The target was a protein from Bacillales containing a MerR-type helix-turn-helix domain. Its site was a largely helical surface of mixed hydrophobic and polar residues, with a loop at one edge.

Target sequence: MVVVKIGEYADLTGISKDTIRYYEKIGLLEPEIKNKHRNYKDNDAILINTIIKLKQTGFSLLEIKILFDWSKNLDQHKKLTQMEIQNVLQIKEIFQNKYAQIEQQENHIKQIKQVLLNANHKMEQLLERNKG

Starting minibinder, 65 residues: SDELRKEIFSLAEELLEYYEDDPLAYGVVGFIYIFVRRNGGKLSEETLEIFLEILKELREAAKNQ

Modelled complex:
Amino acid sequence: MVVVKIGEYADLTGISKDTIRYYEKIGLLEPEIKNKHRNYKDNDAILINTIIKLKQTGFSLLEIKILFDWSKNLDQHKKLTQMEIQNVLQIKEIFQNKYAQIEQQENHIKQIKQVLLNANHKMEQLLERNKG
Amino acid sequence: SDELRKEIFSLAEELLEYYEDDPLAYGVVGFIYIFVRRNGGKLSEETLEIFLEILKELREAAKNQ
């Protein structure tokens, strides 16, 4: 496990120092503080890249925070508290909404494919009428 | 089990590299990796088996491309 300073971490992850500090402020990134210095682990690069990728697919930072907050301090060998049950219900809703969003995008792509197929048929018809 | 977690980490690291240009697949794999890493032995064997099955399905999808 490699520990690096914020400047090296920004270069490693490809995001700005300001974004890294914002993720820390809202609790998405929890660097180790040692001798009054923030140290970032190389496995935190996977976390940041995952956040970036999820944002690219349309998750909000709030939704991403909810997902990753659920992943902390979970013990499946203990009975869930009422608060933990509420968190699972929120996560279920997030997944259901994302699934519906992806389904709508898939249908839109299918429609665009049909437009292109129909346009190509029209071009074929023009070529046939101008044979000669 | 420690064996299931090790298998999940190994497969996830492979898939993160493969899916670097597929944000949704990367996001799913990355979330599983972080989830399992953060919770250690507190996750049930059933949960670990579900995560491993998801990763194996993503690996099969990669082979069919």
């Amino acid at each position: 496990m490699v520990v690096v300073k914020i400047g090296e971490y920004a270069d490693l992850t490809g995001i700005s120092k300001d974004t890294i500090r914002y993720y820390e402020k809202i609790g998405l990134l929890e660097p180790e503080i040692k001798n009054k210095h923030r140290n970032y682990k190389d496995n935190d690069a996977i976390l940041i890249n995952t956040i970036i990728k999820l944002k690219q697919t349309g998750f909000s930072l709030l939704e991403i925070k909810i997902l990753f907050d659920w992943s902390k301090n979970l013990d499946q060998h203990k009975k869930l508290t009422q608060m933990e049950i509420q968190n699972v219900l929120q996560i279920k809703e997030i997944f259901q909404n994302k699934y519906a969003q992806i389904e709508q995008q898939e249908n839109h792509i299918k429609q665009i494919k049909q437009v292109l197929l129909n346009a190509n048929h029209k071009m074929e018809q023009l070529l046939e009428r101008n044979k000669g | 089990s420690d064996e299931l977690r090790k298998e999940i980490f190994s497969l996830a690291e492979e898939l993160l590299e493969y899916y670097e240009d597929d944000p949704l697949a990367y996001g799913v794999v990355g979330f599983i990796y972080i989830f399992v890493r953060r919770n250690g032995g507190k996750l049930s064997e059933e949960t670990l088996e579900i995560f491993l099955e998801i990763l194996k399905e993503l690996r099969e999808a990669a082979k069919n491309q």

The binder laid its second helix across this surface, while the following loop and the start of its third helix met the target's loop. All structures and binding outcomes described here were computed, and none was measured. A script chose the swaps, making each mutant from the best design so far, called the parent sequence.

The first mutant changed glycine 27 to alanine in the binder's second helix, where the glycine had only grazed target Thr50, Lys53 and Leu54. The binder was predicted to be tighter than its parent. Ala27 rested against Lys53 and Leu54, and the backbone of binder Gly41 gained a hydrogen bond to target His77. The added methyl group probably filled a small gap in this setting, and alanine also favors a helix. The mutant became the parent sequence.

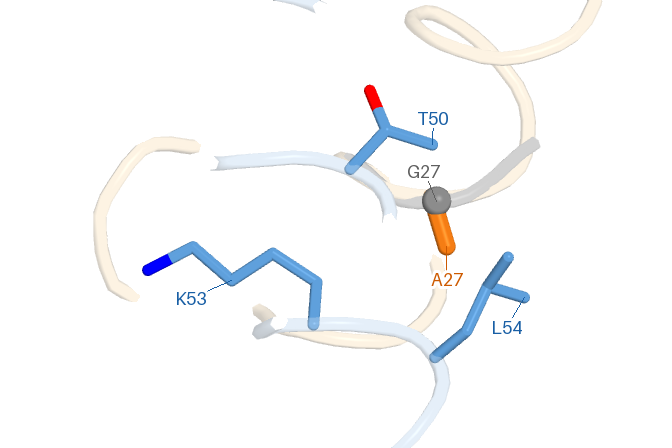
Glycine 27 to alanine, with the old residue in gray, the new in orange, and target Thr50, Lys53 and Leu54 in blue. Throughout, dashed lines are the polar contacts of just the one model drawn; the text counts only contacts that most of the models share.

Proline 23 to glycine was paired with leucine 43 to phenylalanine. Binder Pro23, at the head of the second helix, had lain against target Lys53 and Gln56, and Leu43, in the loop, against Gln76. The modelled hold on the target was far looser. Both new residues made only glancing contact, and binder Tyr26, Phe31 and Phe35 each lost some packing. Glycine may have offered too little surface, though either swap could have been responsible.

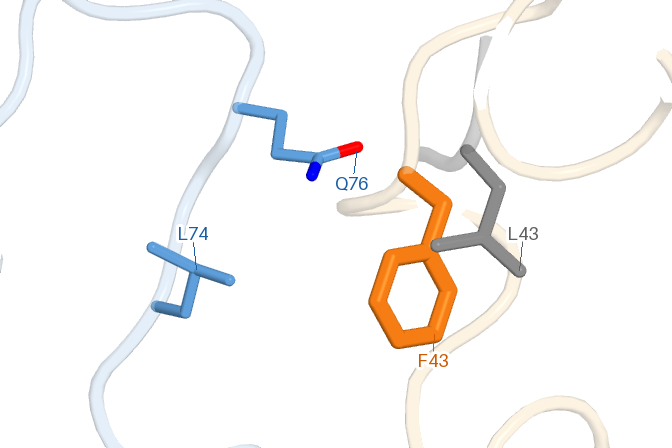
Leucine 43 to phenylalanine, beside target Leu74 and Gln76.

The next mutant combined phenylalanine 31 to lysine with threonine 47 to asparagine. Midway along the second helix, Phe31 had nestled among target Leu67, Phe68, Trp70 and Ser71, while Thr47, in the third helix, had hydrogen-bonded to target Gln76. With these swaps, the predicted complex was far weaker. The binder could not be placed reliably, so its new contacts were unknown. Burying a charge in a hydrophobic patch was a plausible cause, although that swap was not tested alone.

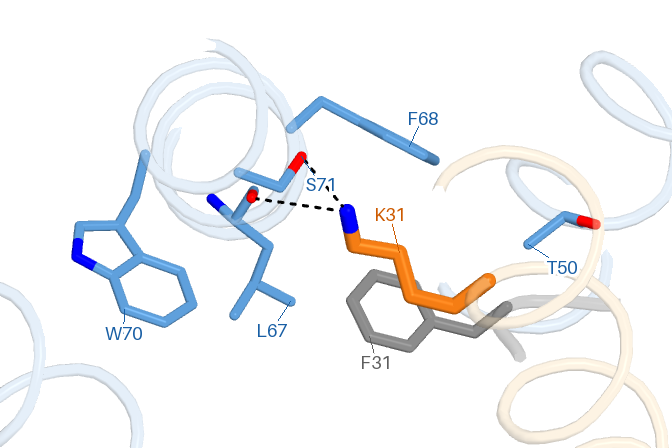
Phenylalanine 31 to lysine, with target Leu67, Phe68, Trp70 and Ser71.

Glycine 30 to tryptophan and isoleucine 34 to tryptophan altered successive turns of the second helix. Gly30 had skimmed target Ile46 and Thr50, and Ile34 had fitted against Ile46, Leu47 and Phe68. The computed interface became much weaker. No trustworthy arrangement of the two chains emerged, perhaps because this closely fitted face had no room for two indole rings.

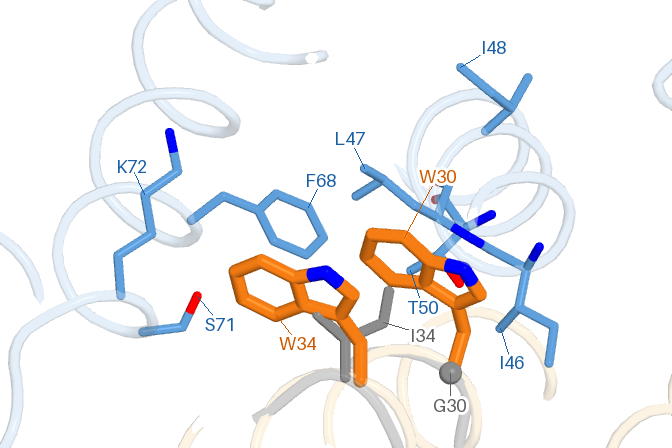
Glycine 30 and isoleucine 34 to tryptophan, laid onto the parent's pose near target Ile46, Leu47, Thr50 and Phe68.

Toward the end of that helix, arginine 37 to leucine accompanied arginine 38 to tyrosine. Arg37 had just reached target Asn43; Arg38 had hydrogen-bonded to target Ser71 and the Phe68 backbone while lying along Lys72. The binder was predicted to be on par with the parent sequence, which was retained. Leu37 packed against Asn43 and Tyr38 against Lys72, so packing may have made up for the lost hydrogen bonds.

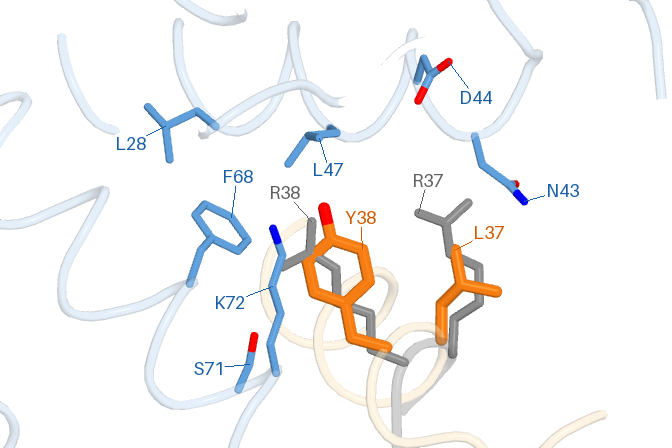
Arginine 37 to leucine and arginine 38 to tyrosine, with target Asn43, Phe68, Ser71 and Lys72.

In the binder's loop, lysine 42 to phenylalanine came with leucine 43 to asparagine. Lys42 had leaned on target Asp75 and shared a backbone-to-backbone hydrogen bond with Gln76, which Leu43 also touched. The expected effect was a looser hold. Phe42 only brushed the target, the new asparagine found no lasting partner, and binder Arg38 lost its hydrogen bonds and sat near the like charge of target Lys72. The loop apparently helped to position the neighboring helix end.

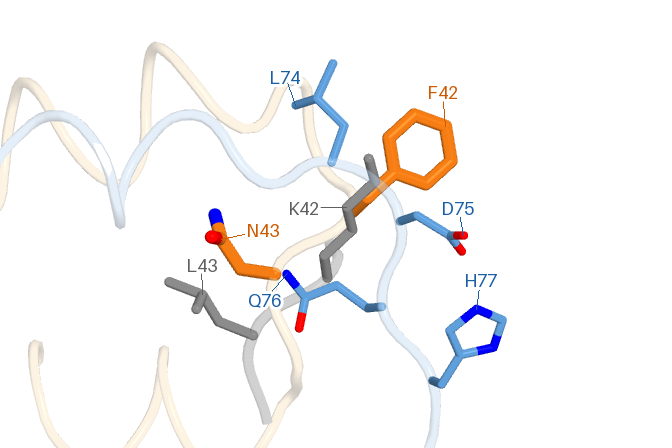
Lysine 42 to phenylalanine and leucine 43 to asparagine, opposite target Leu74, Asp75, Gln76 and His77.

Lysine 42 to serine changed only the residue that had met target Asp75 and Gln76. When it was introduced, the modelled complex was weaker. Ser42 scarcely reached Gln76, the backbone pairing vanished, and binder Arg38 again lost its hydrogen bonds. A backbone bond can depend on the side chain beside it: the long, positive lysine probably steadied the loop against the acidic Asp75.

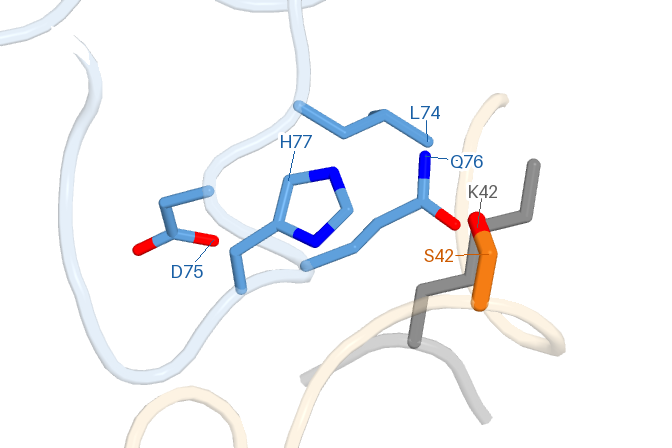
Lysine 42 to serine, opposite target Leu74, Asp75, Gln76 and His77.

Phenylalanine 35 to methionine replaced a second-helix ring that had spanned target Trp70, Ser71 and Leu74. Under this swap, the interface was predicted to weaken. Met35 kept Trp70 and Ser71 but lost Leu74, and the hydrogen bonds of binder Arg38 went too. A flexible chain, although hydrophobic, seemed unable to cover the surface as the broad ring had.

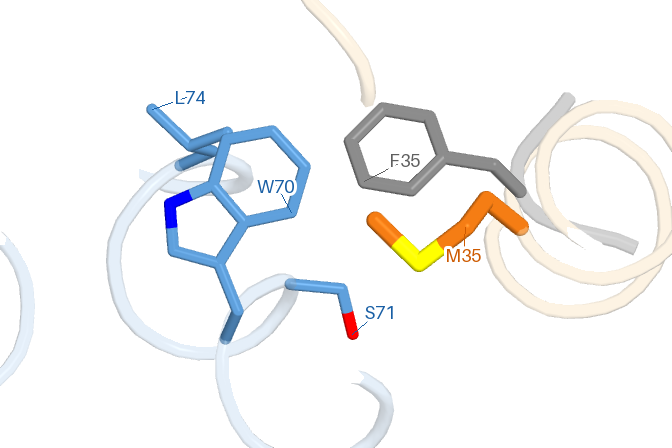
Phenylalanine 35 to methionine, with target Trp70, Ser71 and Leu74.

Alanine 27 to threonine was joined by phenylalanine 31 to methionine. The alanine had sat against target Lys53 and Leu54, and the ring against the patch around Leu67 and Phe68. The binder was computed to be far looser than the parent sequence. Thr27 kept the alanine's partners, but Met31 left the patch for target Leu54, and binder Ile34 lost Ile46. Lost aromatic packing was a likely cause, though the branched threonine may have contributed.

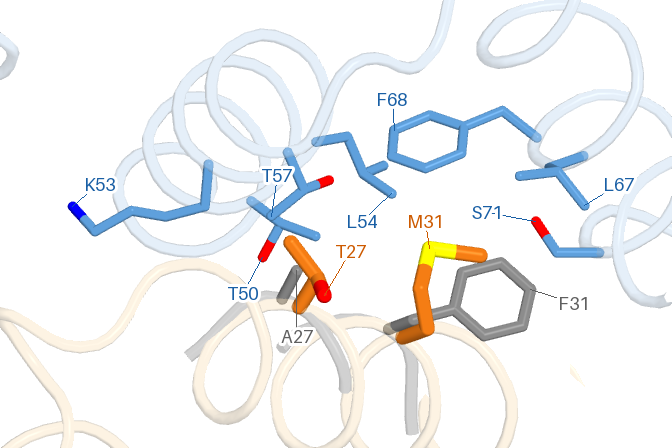
Alanine 27 to threonine and phenylalanine 31 to methionine, with target Lys53, Leu54, Leu67 and Phe68.

Serine 44 to threonine altered a loop residue that had hydrogen-bonded to target Gln76 through both backbone and side chain. The predicted hold was neither tighter nor looser, and the swap was not kept. Thr44 preserved both bonds and added packing against Gln76, while binder Gly41 lost its bond to target His77. The hydroxyl common to both residues was probably what mattered.

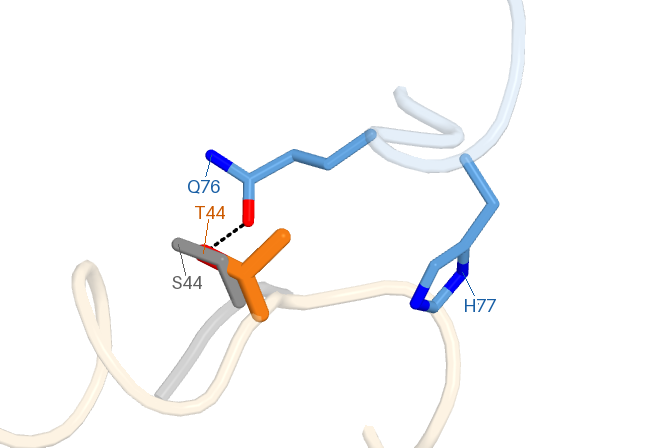
Serine 44 to threonine, beside target Gln76 and His77.

Another mutant carried glutamate 20 to lysine, alanine 27 to valine, phenylalanine 31 to methionine and threonine 47 to serine. The backbone of Glu20, in the binder's first loop, had bonded to target Lys53; Ala27 had met Lys53 and Leu54, Phe31 the hydrophobic patch, and Thr47 Gln76. Together the swaps made the modelled complex far weaker. Val27 kept its partners, but Lys20 lost the bond, Ser47 made no steady contact, and Met31 packed only against target Thr50 and Phe68. Suspicion again fell on the missing ring, without isolating it.

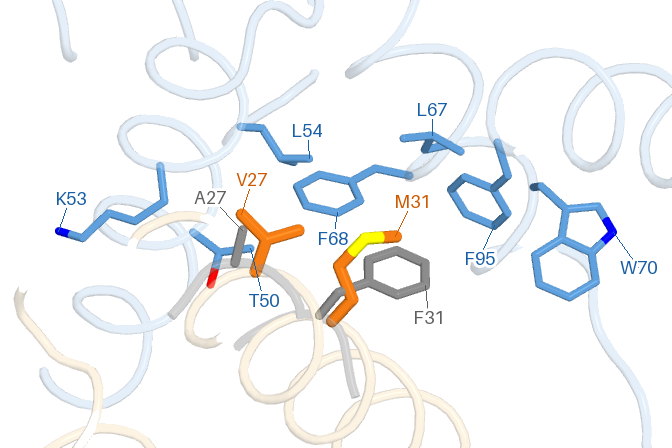
Alanine 27 to valine and phenylalanine 31 to methionine, with target Thr50, Lys53, Leu54, Leu67 and Phe68.

Leucine 24 to proline, arginine 37 to tyrosine, arginine 38 to asparagine and asparagine 39 to serine changed both ends of the second helix. Leu24 had rested on target Thr57 and Arg37 had grazed Asn43, while Arg38 had bonded to Phe68 and Ser71, and Asn39 to the Ser71 backbone. The interface was predicted to become stronger. Tyr37 packed against Asn43 and hydrogen-bonded to it, Asn38 kept a bond to Ser71, and Pro24 and Ser39 made only faint contact. The tyrosine may have added a foothold, and asparagine has less flexibility to lose than arginine, but no single swap could be credited. All four entered the parent sequence.

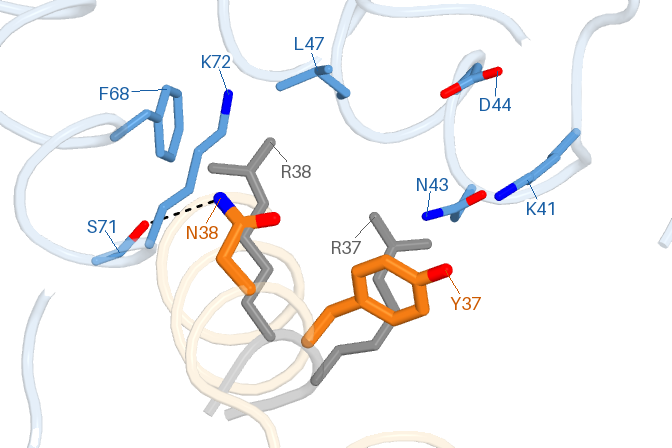
Arginine 37 to tyrosine and arginine 38 to asparagine, with target Asn43, Phe68, Ser71 and Lys72.

Proline 23 to valine was paired with isoleucine 50 to glutamate. Pro23 had lain against target Lys53 and Gln56, whereas Ile50, in the third helix, had no regular contact with the target. The binder was predicted to be tighter, and this mutant became the parent sequence. Val23 took over the proline's partners and Glu50 likewise found none, so the contacts did not explain the gain.

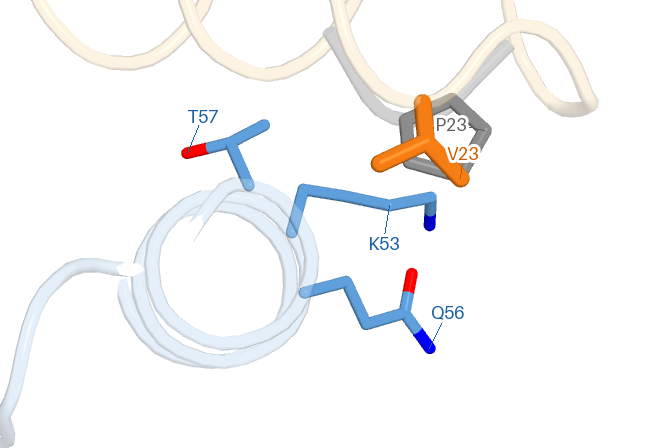
Proline 23 to valine, with target Lys53, Gln56 and Thr57.

Valine 23 to proline and alanine 27 to glycine restored two starting residues, alongside serine 39 to alanine and glycine 41 to aspartate. Val23 and Ala27 had packed around target Lys53, while Ser39 had brushed Ser71 and Gly41 His77. The computed hold was about the same, and the parent sequence stood. Pro23 packed as valine had, Gly27 and Ala39 touched lightly, and the Asp41 backbone bonded to His77. That bond may have offset the missing methyl group, or Ala27 may have mattered less in this background.

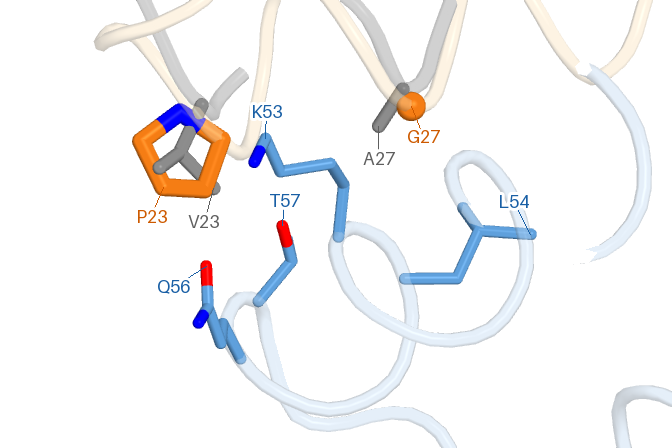
Valine 23 to proline and alanine 27 to glycine, with target Lys53, Leu54, Gln56 and Thr57.

Tyrosine 26 to aspartate replaced a second-helix ring that had covered target Asn49, Thr50 and Lys53. With this swap, the predicted complex was weaker. Asp26 formed a hydrogen bond to Asn49 and a salt bridge with Lys53, but lost Thr50. Charged groups must shed water to pair, and these bonds probably repaid less than the ring's packing had.

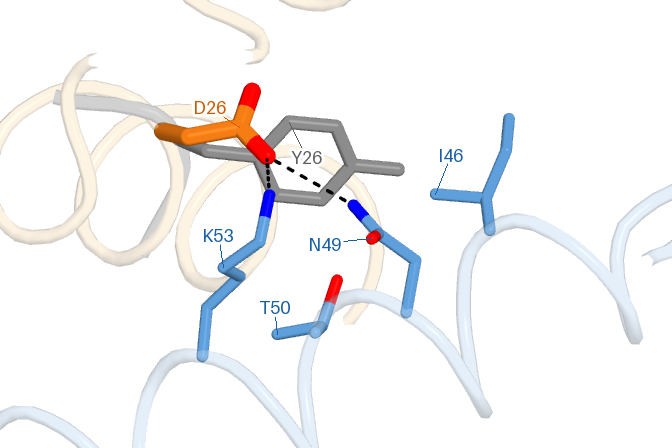
Tyrosine 26 to aspartate, with target Ile46, Asn49, Thr50 and Lys53.

Glutamate 20 to glutamine, alanine 27 to histidine, glycine 30 to alanine and asparagine 38 to glycine came together. Glu20 and Gly30 had skimmed target Lys53 and Thr50 respectively, Ala27 had met Lys53 and Leu54, and Asn38 had bonded to Ser71. The modelled interface became far weaker. His27 reached target Leu54, Thr57 and Phe59, Ala30 met Leu54, and the Gln20 backbone bonded to Lys53. However, Gly38 lost the Ser71 bond, and binder Leu16 and Val23 lost their former partners. Added bulk at positions 27 and 30 may have shifted the helix from its seat.

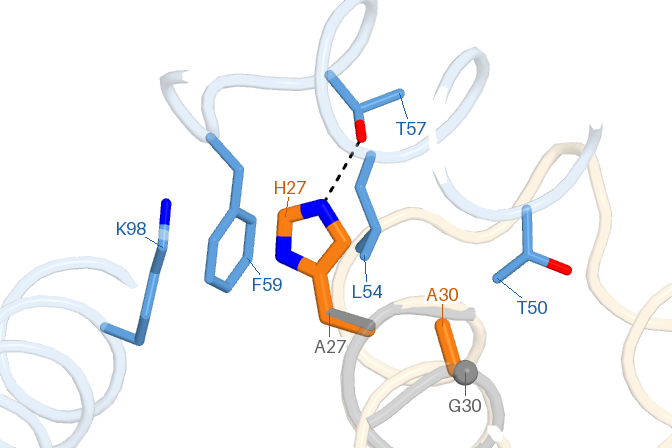
Alanine 27 to histidine and glycine 30 to alanine, with the old binder laid onto the new pose near target Thr50, Leu54, Thr57 and Phe59.

Tyrosine 26 to leucine put an aliphatic side chain where the ring had covered target Asn49, Thr50 and Lys53. The binder was predicted to be far looser than the parent sequence. No dependable pose was found. Taken with the aspartate mutant, this suggested that tyrosine's flat shape and reach mattered more than either polarity or hydrophobicity alone.

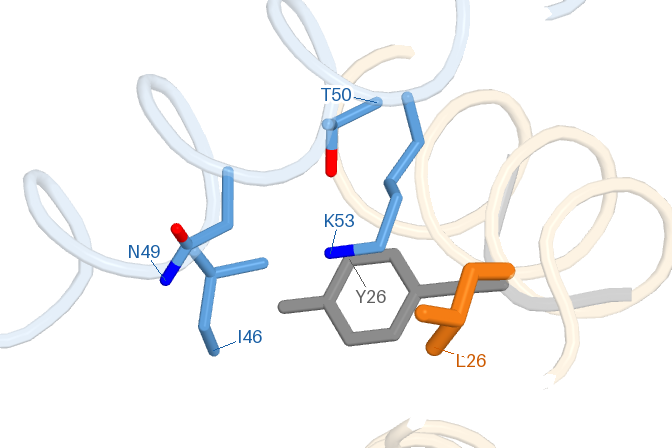
Tyrosine 26 to leucine, laid onto the parent's pose near target Ile46, Asn49, Thr50 and Lys53.

The best design overall carried Val23, Pro24, Ala27, Tyr37, Asn38, Ser39 and Glu50. It was predicted to bind far better than the starting design, with a confidently modelled interface.

Final sequence: SDELRKEIFSLAEELLEYYEDDVPAYAVVGFIYIFVYNSGGKLSEETLEEFLEILKELREAAKNQ

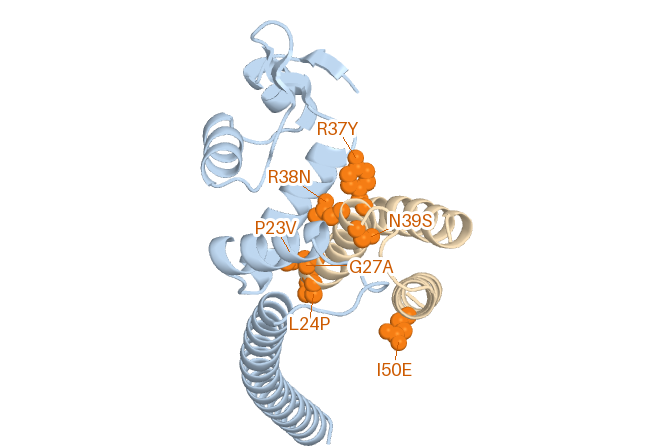
The final complex, with the target in pale blue, the binder in pale orange and the side chains that differ from the start as orange spheres.

The predictions favored a binder helix presenting three aromatic rings: Tyr26 against target Asn49, Thr50 and Lys53, Phe31 against Leu67 and Phe68, and Phe35 against Trp70, Ser71 and Leu74. Around these they favored small residues at binder positions 27 and 30, valine or proline at 23, and isoleucine at 34 against target Ile46, Leu47 and Phe68. Binder positions 37 and 38 were more tolerant, with tyrosine beside target Asn43 and a hydrogen-bond partner for Ser71 in the best design. At the edge, the predictions favored holding target Gln76 through the backbone of binder Lys42 and the hydroxyls at 44 and 47. They disfavored replacing the rings with aliphatic or charged side chains and giving up Lys42, as well as combinations that crowded positions 27, 30 and 34 with bulkier residues.